# An antibody Fv against the helix and strand surface of a PadR family regulator

The surface covered by the binder has two parts: a helical face with aromatic and acidic side chains, and adjoining strands in which an acidic stretch leads through a short loop to a basic one. It belongs to a DNA-binding PadR family transcriptional regulator from Streptosporangiales.

Target sequence: MPRGTSEVSEPMFFVLTALLNGPLHGHAISKLIQELSNGRVRPSVGTLYGILERLHERGVIAVDREETVNGRNRRYFRITDEGQALVEAEARRMQDAAALVLRLSPGQAQAWGLWGQASRAGKGPLGTGPGWRAPGGALVPGIARG

Starting antibody Fv: VH: QVQLQESGPGLVKPSETLSLTCTVSGFSLSSDSFHWVRQAPGKGLEWLGVIYRSGSTHYNTPFTSRLTISVDTSKNQFSLKLSSVTAADTAVYYCARQIILTLDHWGQGTLVTVSS VL: EIVLTQSPDFQSVTPKEKVTITCRASQSDEFVIHWYQQKPDQSPKLLIKHDSTLHSGIPSRFSGSGSGTDFTLTINSLEAEDAATYYCQQNDYDPVTFGQGTKLEIK

Modelled complex:
Amino acid sequence: MPRGTSEVSEPMFFVLTALLNGPLHGHAISKLIQELSNGRVRPSVGTLYGILERLHERGVIAVDREETVNGRNRRYFRITDEGQALVEAEARRMQDAAALVLRLSPGQAQAWGLWGQASRAGKGPLGTGPGWRAPGGALVPGIARG
Amino acid sequence: QVQLQESGPGLVKPSETLSLTCTVSGFSLSSDSFHWVRQAPGKGLEWLGVIYRSGSTHYNTPFTSRLTISVDTSKNQFSLKLSSVTAADTAVYYCARQIILTLDHWGQGTLVTVSS
Amino acid sequence: EIVLTQSPDFQSVTPKEKVTITCRASQSDEFVIHWYQQKPDQSPKLLIKHDSTLHSGIPSRFSGSGSGTDFTLTINSLEAEDAATYYCQQNDYDPVTFGQGTKLEIK
């Protein structure tokens, strides 16, 4: 169970995501993370380079190439195999957290009501924590799902 | 650890070519980009040029006709040649490694004096 | 070419004082400033990268800030070993440029 390696800030997540489809230079990363986050993640240039350096130190991105083009010094970053594994693990963690919220919403309470009537003939998920009180019966949500 | 060390003659005659070598240890030369920077006595830092991982080079404008930076990967070295030197080229010459736009490791510097 | 103008050129300082050095860029937009310290007869040493990030091993009394065309290096409680010349630098535009330097001396 990893600990400090699970520290992926929202800006870091979007930087890694932006690099999944190939190398980009810093300015291009900045623009793409703004688009991917619907404008919510807009670090300053200095903050972005600080993020890039921390990701580089962790081995989750690398320098792909450097060049001077039209008077600009460009550095392209690429995601490493370690970086791809990190962002995919973080995406799974987020997905699991989101599923928890959906399970506990009022609409999921209706799904829990089906617990007893599913009768195990085509099992739904096992949600327990689950097994909390079930006044009418029952029910032990922590069971099954397939 | 990354270490850089400049070497070459400390005295060069006017109109001749100044030639310096930077020896890099602690990683492969093909991993990063490297710069030459000089400092005339009592003056500030003056950027000379860079060689990128790709082998491509870029030079500061006043030096484009006189400066050549090259690499020898088999020796993990890169070099500077500055032709047609004058007394104005007397300076301490530094090599430095670039990481994410910064020069995070510098050689100790070598003084080159241009004098008859 | 991006010209970096530092201020002041020279300053006599007293230990424990707060010292501020400025770097003004000739153009704004989409670049960052790095700061270097050079003690007498030594190579430059990276202090602050990307406007405000402390380089590894640099004491926390150093800080950097700024945006647009105006950037600052701050030493919050000066120590005697901080007597040095300080340079700002940019590497986003070709050619790479340094400021002219700010020399700090101990009174």
């Amino acid at each position: 169970m990893p600990r400090g390696t699970s520290e992926v800030s929202e800006p870091m997540f979007f930087v890694l995501t932006a690099l999944l489809n190939g190398p980009l230079h810093g300015h291009a990363i900045s623009k793409l993370i703004q688009e991917l986050s619907n404008g919510r993640v807009r670090p300053s240039v200095g903050t972005l380079y600080g993020i890039l350096e921390r990701l580089h130190e962790r081995g989750v991105i690398a320098v792909d190439r450097e060049e001077t083009v039209n008077g600009r010094n460009r550095r392209y970053f690429r995601i490493t195999d370690e970086g791809q594994a990190l962002v995919e693990a973080e995406a799974r963690r987020m997905q699991d957290a989101a599923a928890l919220v959906l399970r506990l919403s009022p609409g999921q309470a209706q799904a829990w009501g089906l617990w007893g009537q599913a009768s195990r003939a085509g099992k739904g998920p096992l949600g327990t924590g689950p097994g909390w009180r079930a006044p009418g019966g029952a029910l032990v949500p922590g069971i099954a799902r397939g | 650890q990354v270490q850089l060390q400049e070497s070459g003659p400390g005295l060069v005659k006017p109109s001749e070519t100044l030639s310096l070598t930077c020896t890099v240890s602690g990683f492969s030369l093909s991993s990063d980009s490297f710069h030459w920077v000089r400092q005339a006595p009592g003056k500030g830092l003056e950027w000379l040029g860079v060689i990128y991982r790709s082998g491509s080079t870029h030079y500061n404008t006043p030096f484009t006709s006189r400066l050549t930076i090259s690499v020898d990967t088999s020796k993990n070295q890169f070099s500077l040649k500055l032709s047609s030197v004058t007394a104005a080229d007397t300076a301490v010459y530094y090599c430095a490694r670039q990481i994410i736009l910064t020069l995070d490791h510098w050689g100790q510097g070598t003084l080159v004096t241009v004098s008859s | 070419e991006i010209v970096l103008t530092q201020s002041p050129d020279f300053q006599s300082v007293t230990p424990k004082e707060k010292v501020t050095i400025t770097c003004r860029a000739s153009q704004s937009d989409e670049f960052v400033i790095h700061w270097y310290q050079q003690k007498p007869d030594q190579s430059p040493k990276l202090l602050i990268k990307h406007d405000s990030t402390l380089h590894s091993g640099i004491p926390s009394r150093f800080s950097g800030s700024g945006s647009g065309t105006d950037f600052t290096l701050t030493i919050n409680s000066l120590e005697a070993e901080d007597a040095a010349t300080y340079y700002c630098q940019q590497n986003d535009y070709d050619p790479v440029t340094f400021g002219q330097g700010t020399k700090l001396e101990i009174k």

Binder residues are marked HC (heavy chain) or LC (light chain) and numbered sequentially along each chain, not by an antibody convention. Unmarked residues belong to the target. All structures and binding effects described here are computed estimates that experiments would have to confirm.

Initially, CDR-H1 and CDR-H2 meet the acidic strand around Glu66, while CDR-L3 follows Gly71 to Asn73. CDR-L1 and CDR-L2 rest on the helix bearing Tyr49, and CDR-H3 spans helix and strands. Each variant is built on and compared with the baseline, the best design up to that point, and its substitutions are kept only if it improves on that design.

## The helical face and the Gly71 loop

Binding to the target, given LC Val32Ile + LC Asn91His, is predicted to drop sharply. In the baseline, LC Val32 lies against Val45 and Tyr49, and LC Asn91 hydrogen bonds to Asn73. Larger side chains might crowd either site, but the variant yields no reliable complex in which to check this.

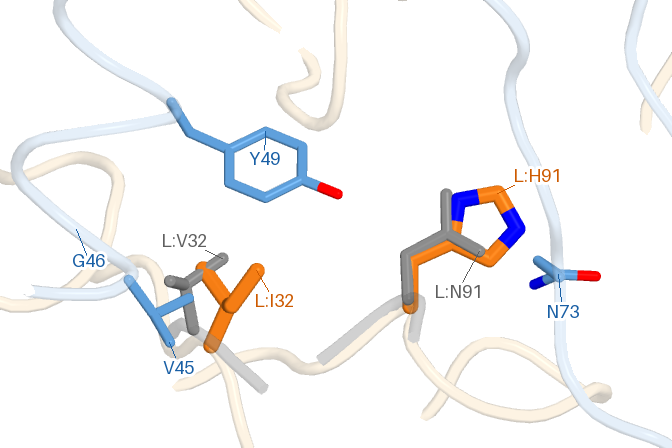
LC Val32Ile + LC Asn91His near Val45, Tyr49 and Asn73, with old side chains in gray, new ones in orange and target residues in blue. Throughout, dashed lines are the polar contacts of just the one model drawn; the text goes by what most predictions agree on, which may be fewer bonds.

Introducing LC Lys49Val + LC Tyr93Trp lowers the predicted affinity. The framework residue LC Lys49 forms a salt bridge with Glu53, which the short, neutral valine scarcely reaches. LC Trp93 retains the contact with Arg72 and adds Gly71, so the lost charge pair is the likelier cause.

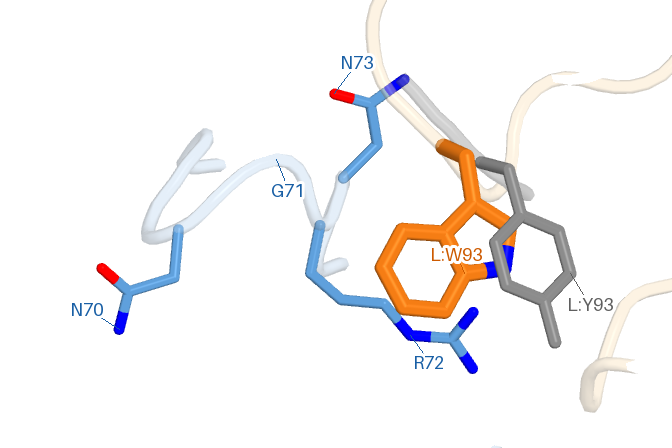
LC Tyr93Trp beside Gly71, Arg72 and Asn73.

With HC Ile100Trp + LC Val32Ser in place, modelled binding falls. HC Ile100 originally sits among Tyr49, Glu53, His56 and Phe77, with LC Val32 also touching Tyr49. The variant docks differently, placing the tryptophan against Ala18, Asn21 and Leu32 and giving the serine a backbone hydrogen bond with His25. The original site may be too small for an indole, although the loss of the valine could also contribute.

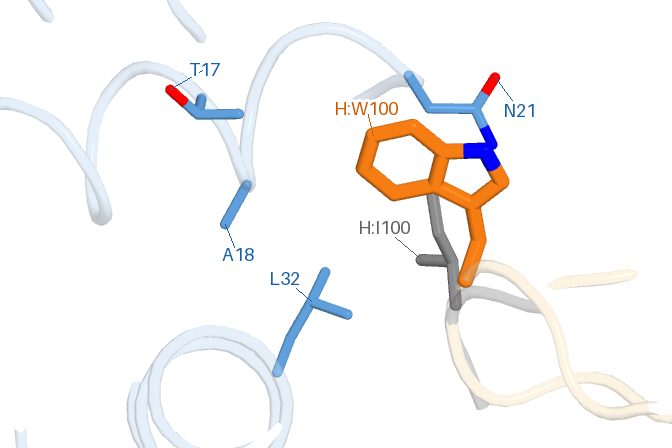
HC Ile100Trp near Ala18, Asn21 and Leu32, with the old binder laid onto the new pose.

Binding, given LC Asp51Leu + LC Asp92Leu, is expected to drop steeply. LC Asp51 rests on Gly46, while LC Asp92 makes backbone hydrogen bonds with Arg72 and Asn73. The variant cannot be placed with confidence. Leucine could in principle preserve bonds between backbones, so the cost may lie in removing negative charge beside the basic strand or adding bulk against the helix.

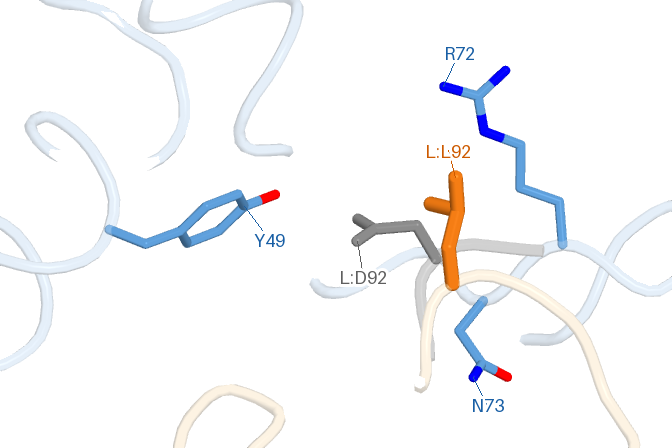
LC Asp92Leu with Tyr49, Arg72 and Asn73.

## The strands and their flanking charges

Introducing HC Tyr52Arg + LC Tyr93Ile raises the predicted affinity, and this variant becomes the baseline. HC Arg52 keeps the tyrosine's packing against Glu66 and Glu67 and its hydrogen bond to Thr68, adding a salt bridge with Glu66 and a hydrogen bond to Asn73. LC Ile93 still lies against Arg72, which now also pairs with LC Asp29. The new charge pairs plausibly outweigh the light chain contacts lost elsewhere, but neither substitution can be credited alone.

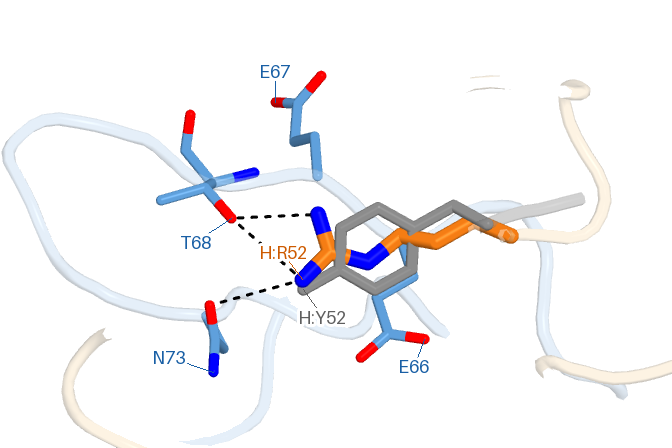
HC Tyr52Arg among Glu66, Glu67, Thr68 and Asn73.

With HC Arg53Ile + LC Asn91Gln in place, computed binding falls markedly. In the new baseline, HC Arg53 hydrogen bonds to the Val63 backbone, and LC Asn91 to Asn73 and Arg75. Isoleucine has no side-chain donor, and glutamine carries its amide one carbon farther out. Either could disrupt strand recognition, though no dependable structure emerges to show it.

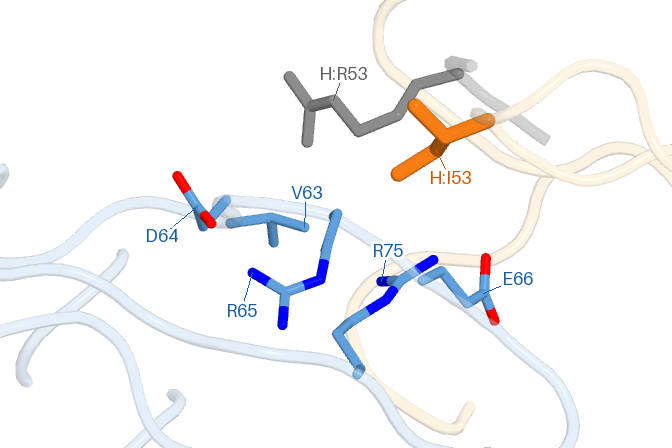
HC Arg53Ile beside Val63 to Glu66 and Arg75.

Predicted binding, given LC Glu30Leu + LC Lys49Asn, drops far below the baseline. LC Glu30 had hydrogen bonded to His27 and LC Lys49 had paired with Glu53, and the variant has no trustworthy docking. A second decline on replacing this lysine suggests that its charge matters, but again another substitution accompanies it.

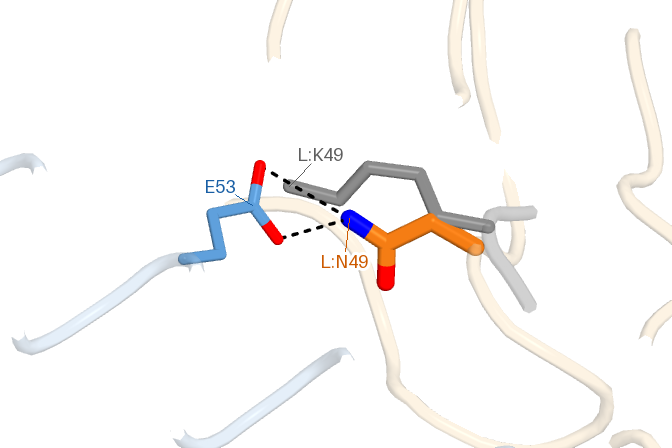
LC Lys49Asn opposite Glu53.

Introducing HC Arg52Asn + LC Asp29Glu greatly lowers the modelled affinity. HC Asn52 touches only Glu66, giving up the salt bridge, the Glu67 contact and the bonds to Thr68 and Asn73. LC Glu29 preserves the pairing with Arg72. The loss therefore seems to arise at HC position 52, where asparagine is probably too short to lie along the strand.

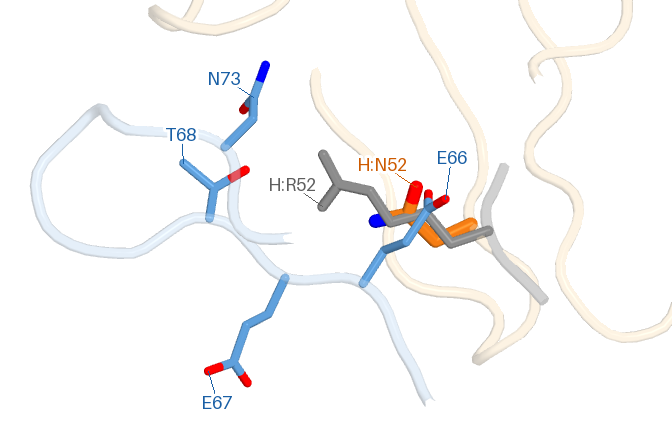
HC Arg52Asn with Glu66, Glu67, Thr68 and Asn73.

With HC His58Leu + LC Asn91Lys in place, binding is predicted to fall sharply. The leucine loses the histidine's hydrogen bond to Thr68 and only grazes that residue. LC Lys91 makes a backbone hydrogen bond with Asn73 but lacks the asparagine's bonds to Arg75, and HC Ile100 loses contact with Tyr49. A positive charge near Arg75 may compound these losses.

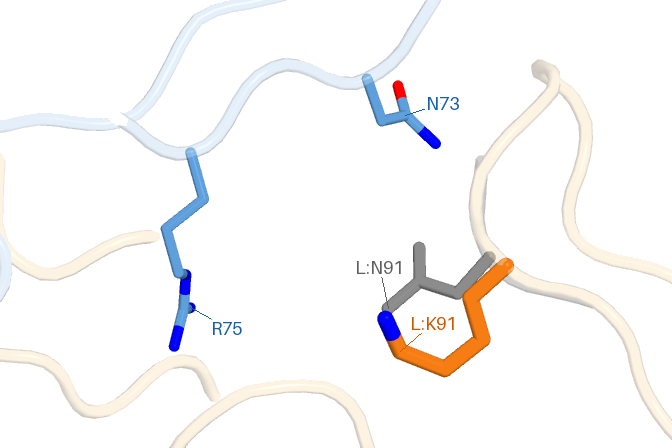
LC Asn91Lys beside Asn73 and Arg75.

## CDR-H3 and the surroundings of Arg75

Binding, given HC Leu101Ala + LC Asp29Glu, is computed to rise, and both substitutions enter the baseline. HC Leu101 touches Tyr49 and Arg75, whereas alanine touches only Arg75. LC Glu29 keeps the Arg72 salt bridge, and its neighbour LC Glu30 gains contacts with Val45 and Arg72, although HC Ser33 loses its bond to Glu66. The smaller residue may let the loops settle differently, but this mixed exchange does not clearly explain the gain.

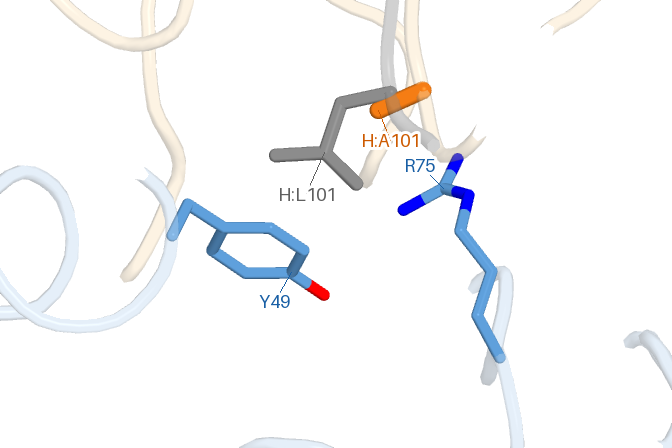
HC Leu101Ala with Tyr49 and Arg75.

Introducing LC Val32Ile + LC Asp94Thr keeps the predicted affinity about level, so the baseline stands. LC Ile32 reaches Tyr49 as well as Val45. LC Thr94 keeps the backbone bond with Gly71 and trades packing against Thr68 and Gly71 for a hydrogen bond to Asn73. The tolerance of isoleucine here suggests that LC Asn91His was the more damaging member of the first pair.

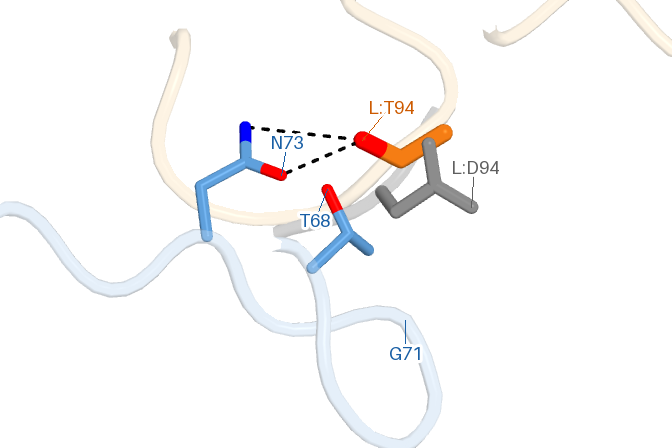
LC Asp94Thr near Thr68, Gly71 and Asn73.

With HC His58Asp + HC Ile99Leu in place, expected binding falls. The aspartate hydrogen bonds to Thr68 where histidine had packed against it, and either residue at HC position 99 only brushes His56. HC Arg52 loses its contacts with Glu67 and Asn73, while the light chain gains others. An added carboxylate near the acidic strand may be unfavourable, but the contacts leave the cause uncertain.

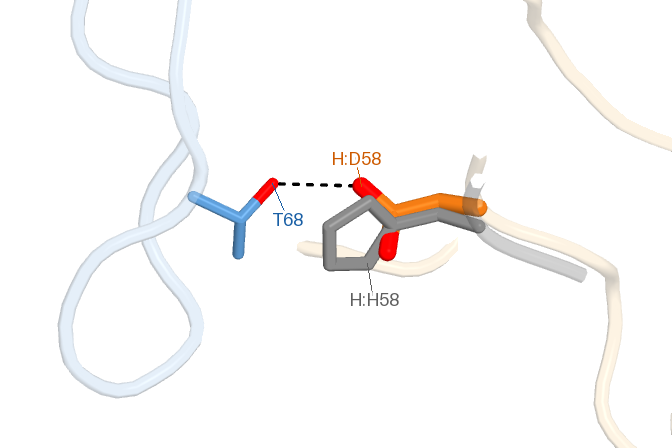
HC His58Asp beside Thr68.

Binding, given HC Arg52Tyr + HC Gln98Glu, is predicted to rise, making this variant the baseline. HC Gln98 had hydrogen bonded to Glu66; the glutamate instead forms a salt bridge with Arg75, despite lying near the like charge of Glu66. HC Tyr52 still covers Glu66 to Thr68 but gives up the arginine's salt bridge, and Glu66 now engages HC Ser33 and HC Arg53. The benefit may come from giving both Glu66 and Arg75 suitable partners, although the two substitutions are not separated.

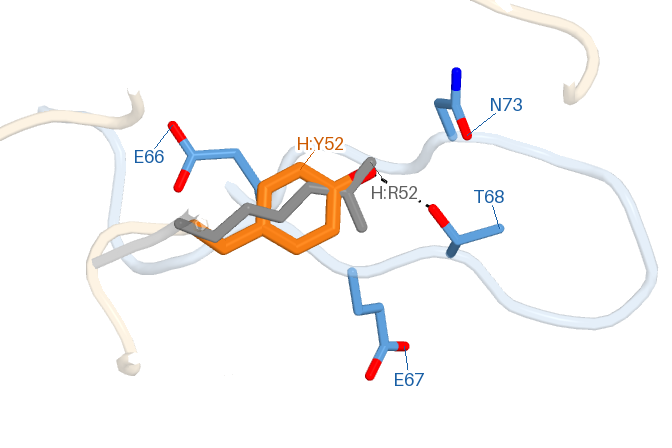
HC Arg52Tyr among Glu66, Glu67, Thr68 and Asn73.

Introducing LC Glu30Asp + LC Asn91Tyr lowers the computed affinity. The shorter LC Asp30 stays against Val45 but loses its bonds with His27 and Arg72. LC Tyr91 replaces much of the asparagine's hydrogen bonding with packing against Asn73 and Arg75, and the salt bridges from LC Asp92 to Arg75 and LC Lys49 to Glu57 disappear. Added packing appears to compensate poorly for these polar interactions.

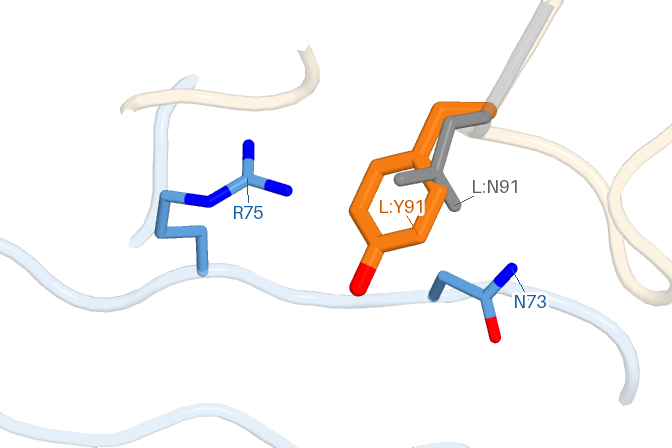
LC Asn91Tyr with Asn73 and Arg75.

## Glu66 and the junction of helix and strands

With HC Arg53Leu + LC Asp94Tyr in place, modelled binding falls steeply. HC Arg53 lies against Val63 and pairs with Glu66, whereas leucine finds no lasting contact. LC Tyr94 keeps the Gly71 backbone bond and engages Asn73, but HC Tyr52 loses its hold on Glu67 and Thr68. The missing arginine is a plausible cause, consistent with the earlier isoleucine variant, though the bulky new ring may also disturb its neighbours.

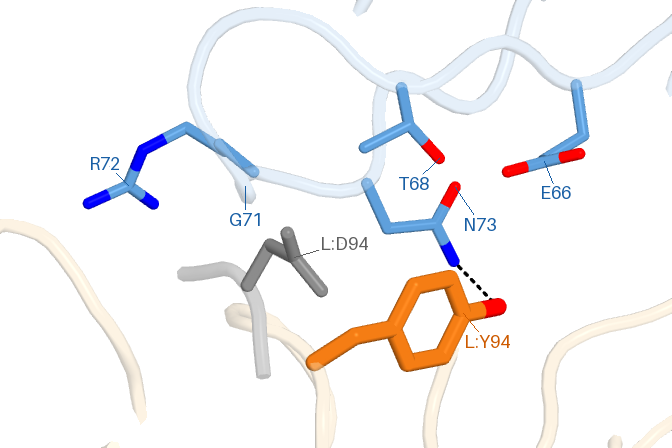
LC Asp94Tyr near Thr68, Gly71, Arg72 and Asn73.

Binding, given HC Ser33Arg + LC Asp51Ser, is expected to drop sharply. HC Ser33 hydrogen bonds to Glu66, while LC Asp51 makes only marginal contact with Gly46. Arginine would complement the charge of Glu66 but may not fit the space of a serine. No reliable complex is obtained, and a role for LC Asp51 cannot be excluded, since both variants that replace it fare badly.

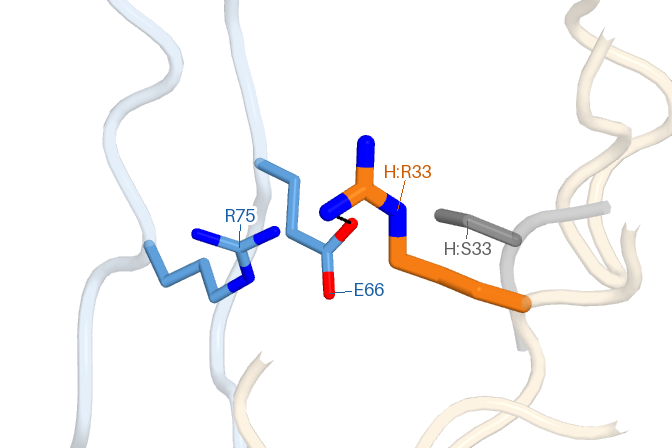
HC Ser33Arg with Glu66 and Arg75.

Introducing HC Ile100Asp + LC Thr53His greatly lowers the predicted affinity. HC Ile100 occupies the largely aromatic patch formed by Tyr49, Glu53, His56 and Phe77, whereas LC Thr53 hardly reaches Gly50. The variant's placement is uncertain, but burying a carboxylate among rings and next to Glu53 is the more evident chemical penalty.

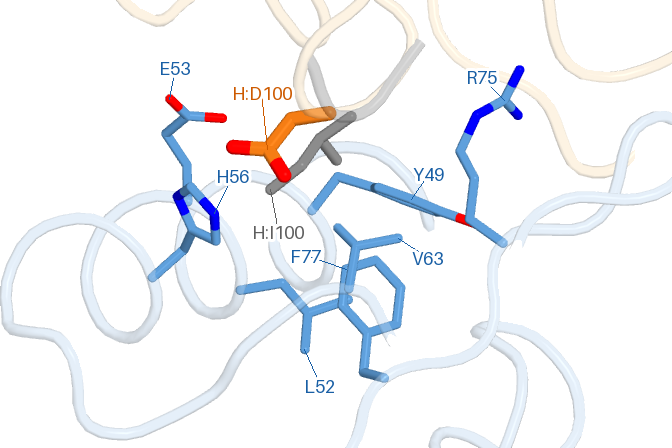
HC Ile100Asp among Tyr49, Glu53, His56 and Phe77, with the variant laid onto the earlier design's pose.

## The interface as a whole

The best design carries HC Gln98Glu + HC Leu101Ala + LC Asp29Glu + LC Tyr93Ile, with HC position 52 returned to tyrosine. Its interface is modelled with confidence, and it is predicted to bind far better than the starting Fv.

Final sequence: VH: QVQLQESGPGLVKPSETLSLTCTVSGFSLSSDSFHWVRQAPGKGLEWLGVIYRSGSTHYNTPFTSRLTISVDTSKNQFSLKLSSVTAADTAVYYCAREIIATLDHWGQGTLVTVSS VL: EIVLTQSPDFQSVTPKEKVTITCRASQSEEFVIHWYQQKPDQSPKLLIKHDSTLHSGIPSRFSGSGSGTDFTLTINSLEAEDAATYYCQQNDIDPVTFGQGTKLEIK

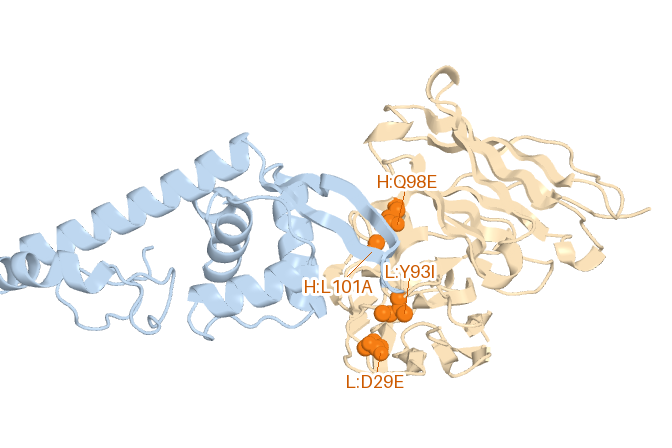
The whole final complex, with the target in pale blue, the binder in pale orange and side chains that differ from the start as orange spheres.

The predictions favour a compact hydrophobic centre surrounded by matched charges, although paired substitutions make each assignment an inference. At the centre, they favour isoleucine at HC 100 against Tyr49, His56 and Phe77, a small neighbour at HC 101, and valine or isoleucine at LC 32. The acidic strand is best met by a small hydroxyl at HC 33, tyrosine or arginine at HC 52, arginine at HC 53 and histidine at HC 58, while lysine at LC 49 serves the helical Glu53 and Glu57.

Along the basic strand, the favoured partners are carboxylates, at LC 29 for Arg72 and at HC 98 and LC 92 for Arg75, with isoleucine at LC 93 resting on Arg72. Asparagine at LC 91 links Asn73 to Arg75, and every variant replacing it is predicted to bind less well. Glutamate at LC 30 supplies the reach to His27. The predictions argue against bulk or negative charge at HC 100, larger residues at HC 33 and LC 91, a short side chain at HC 52, and hydrophobic replacements for the residues that pair with the target's charges.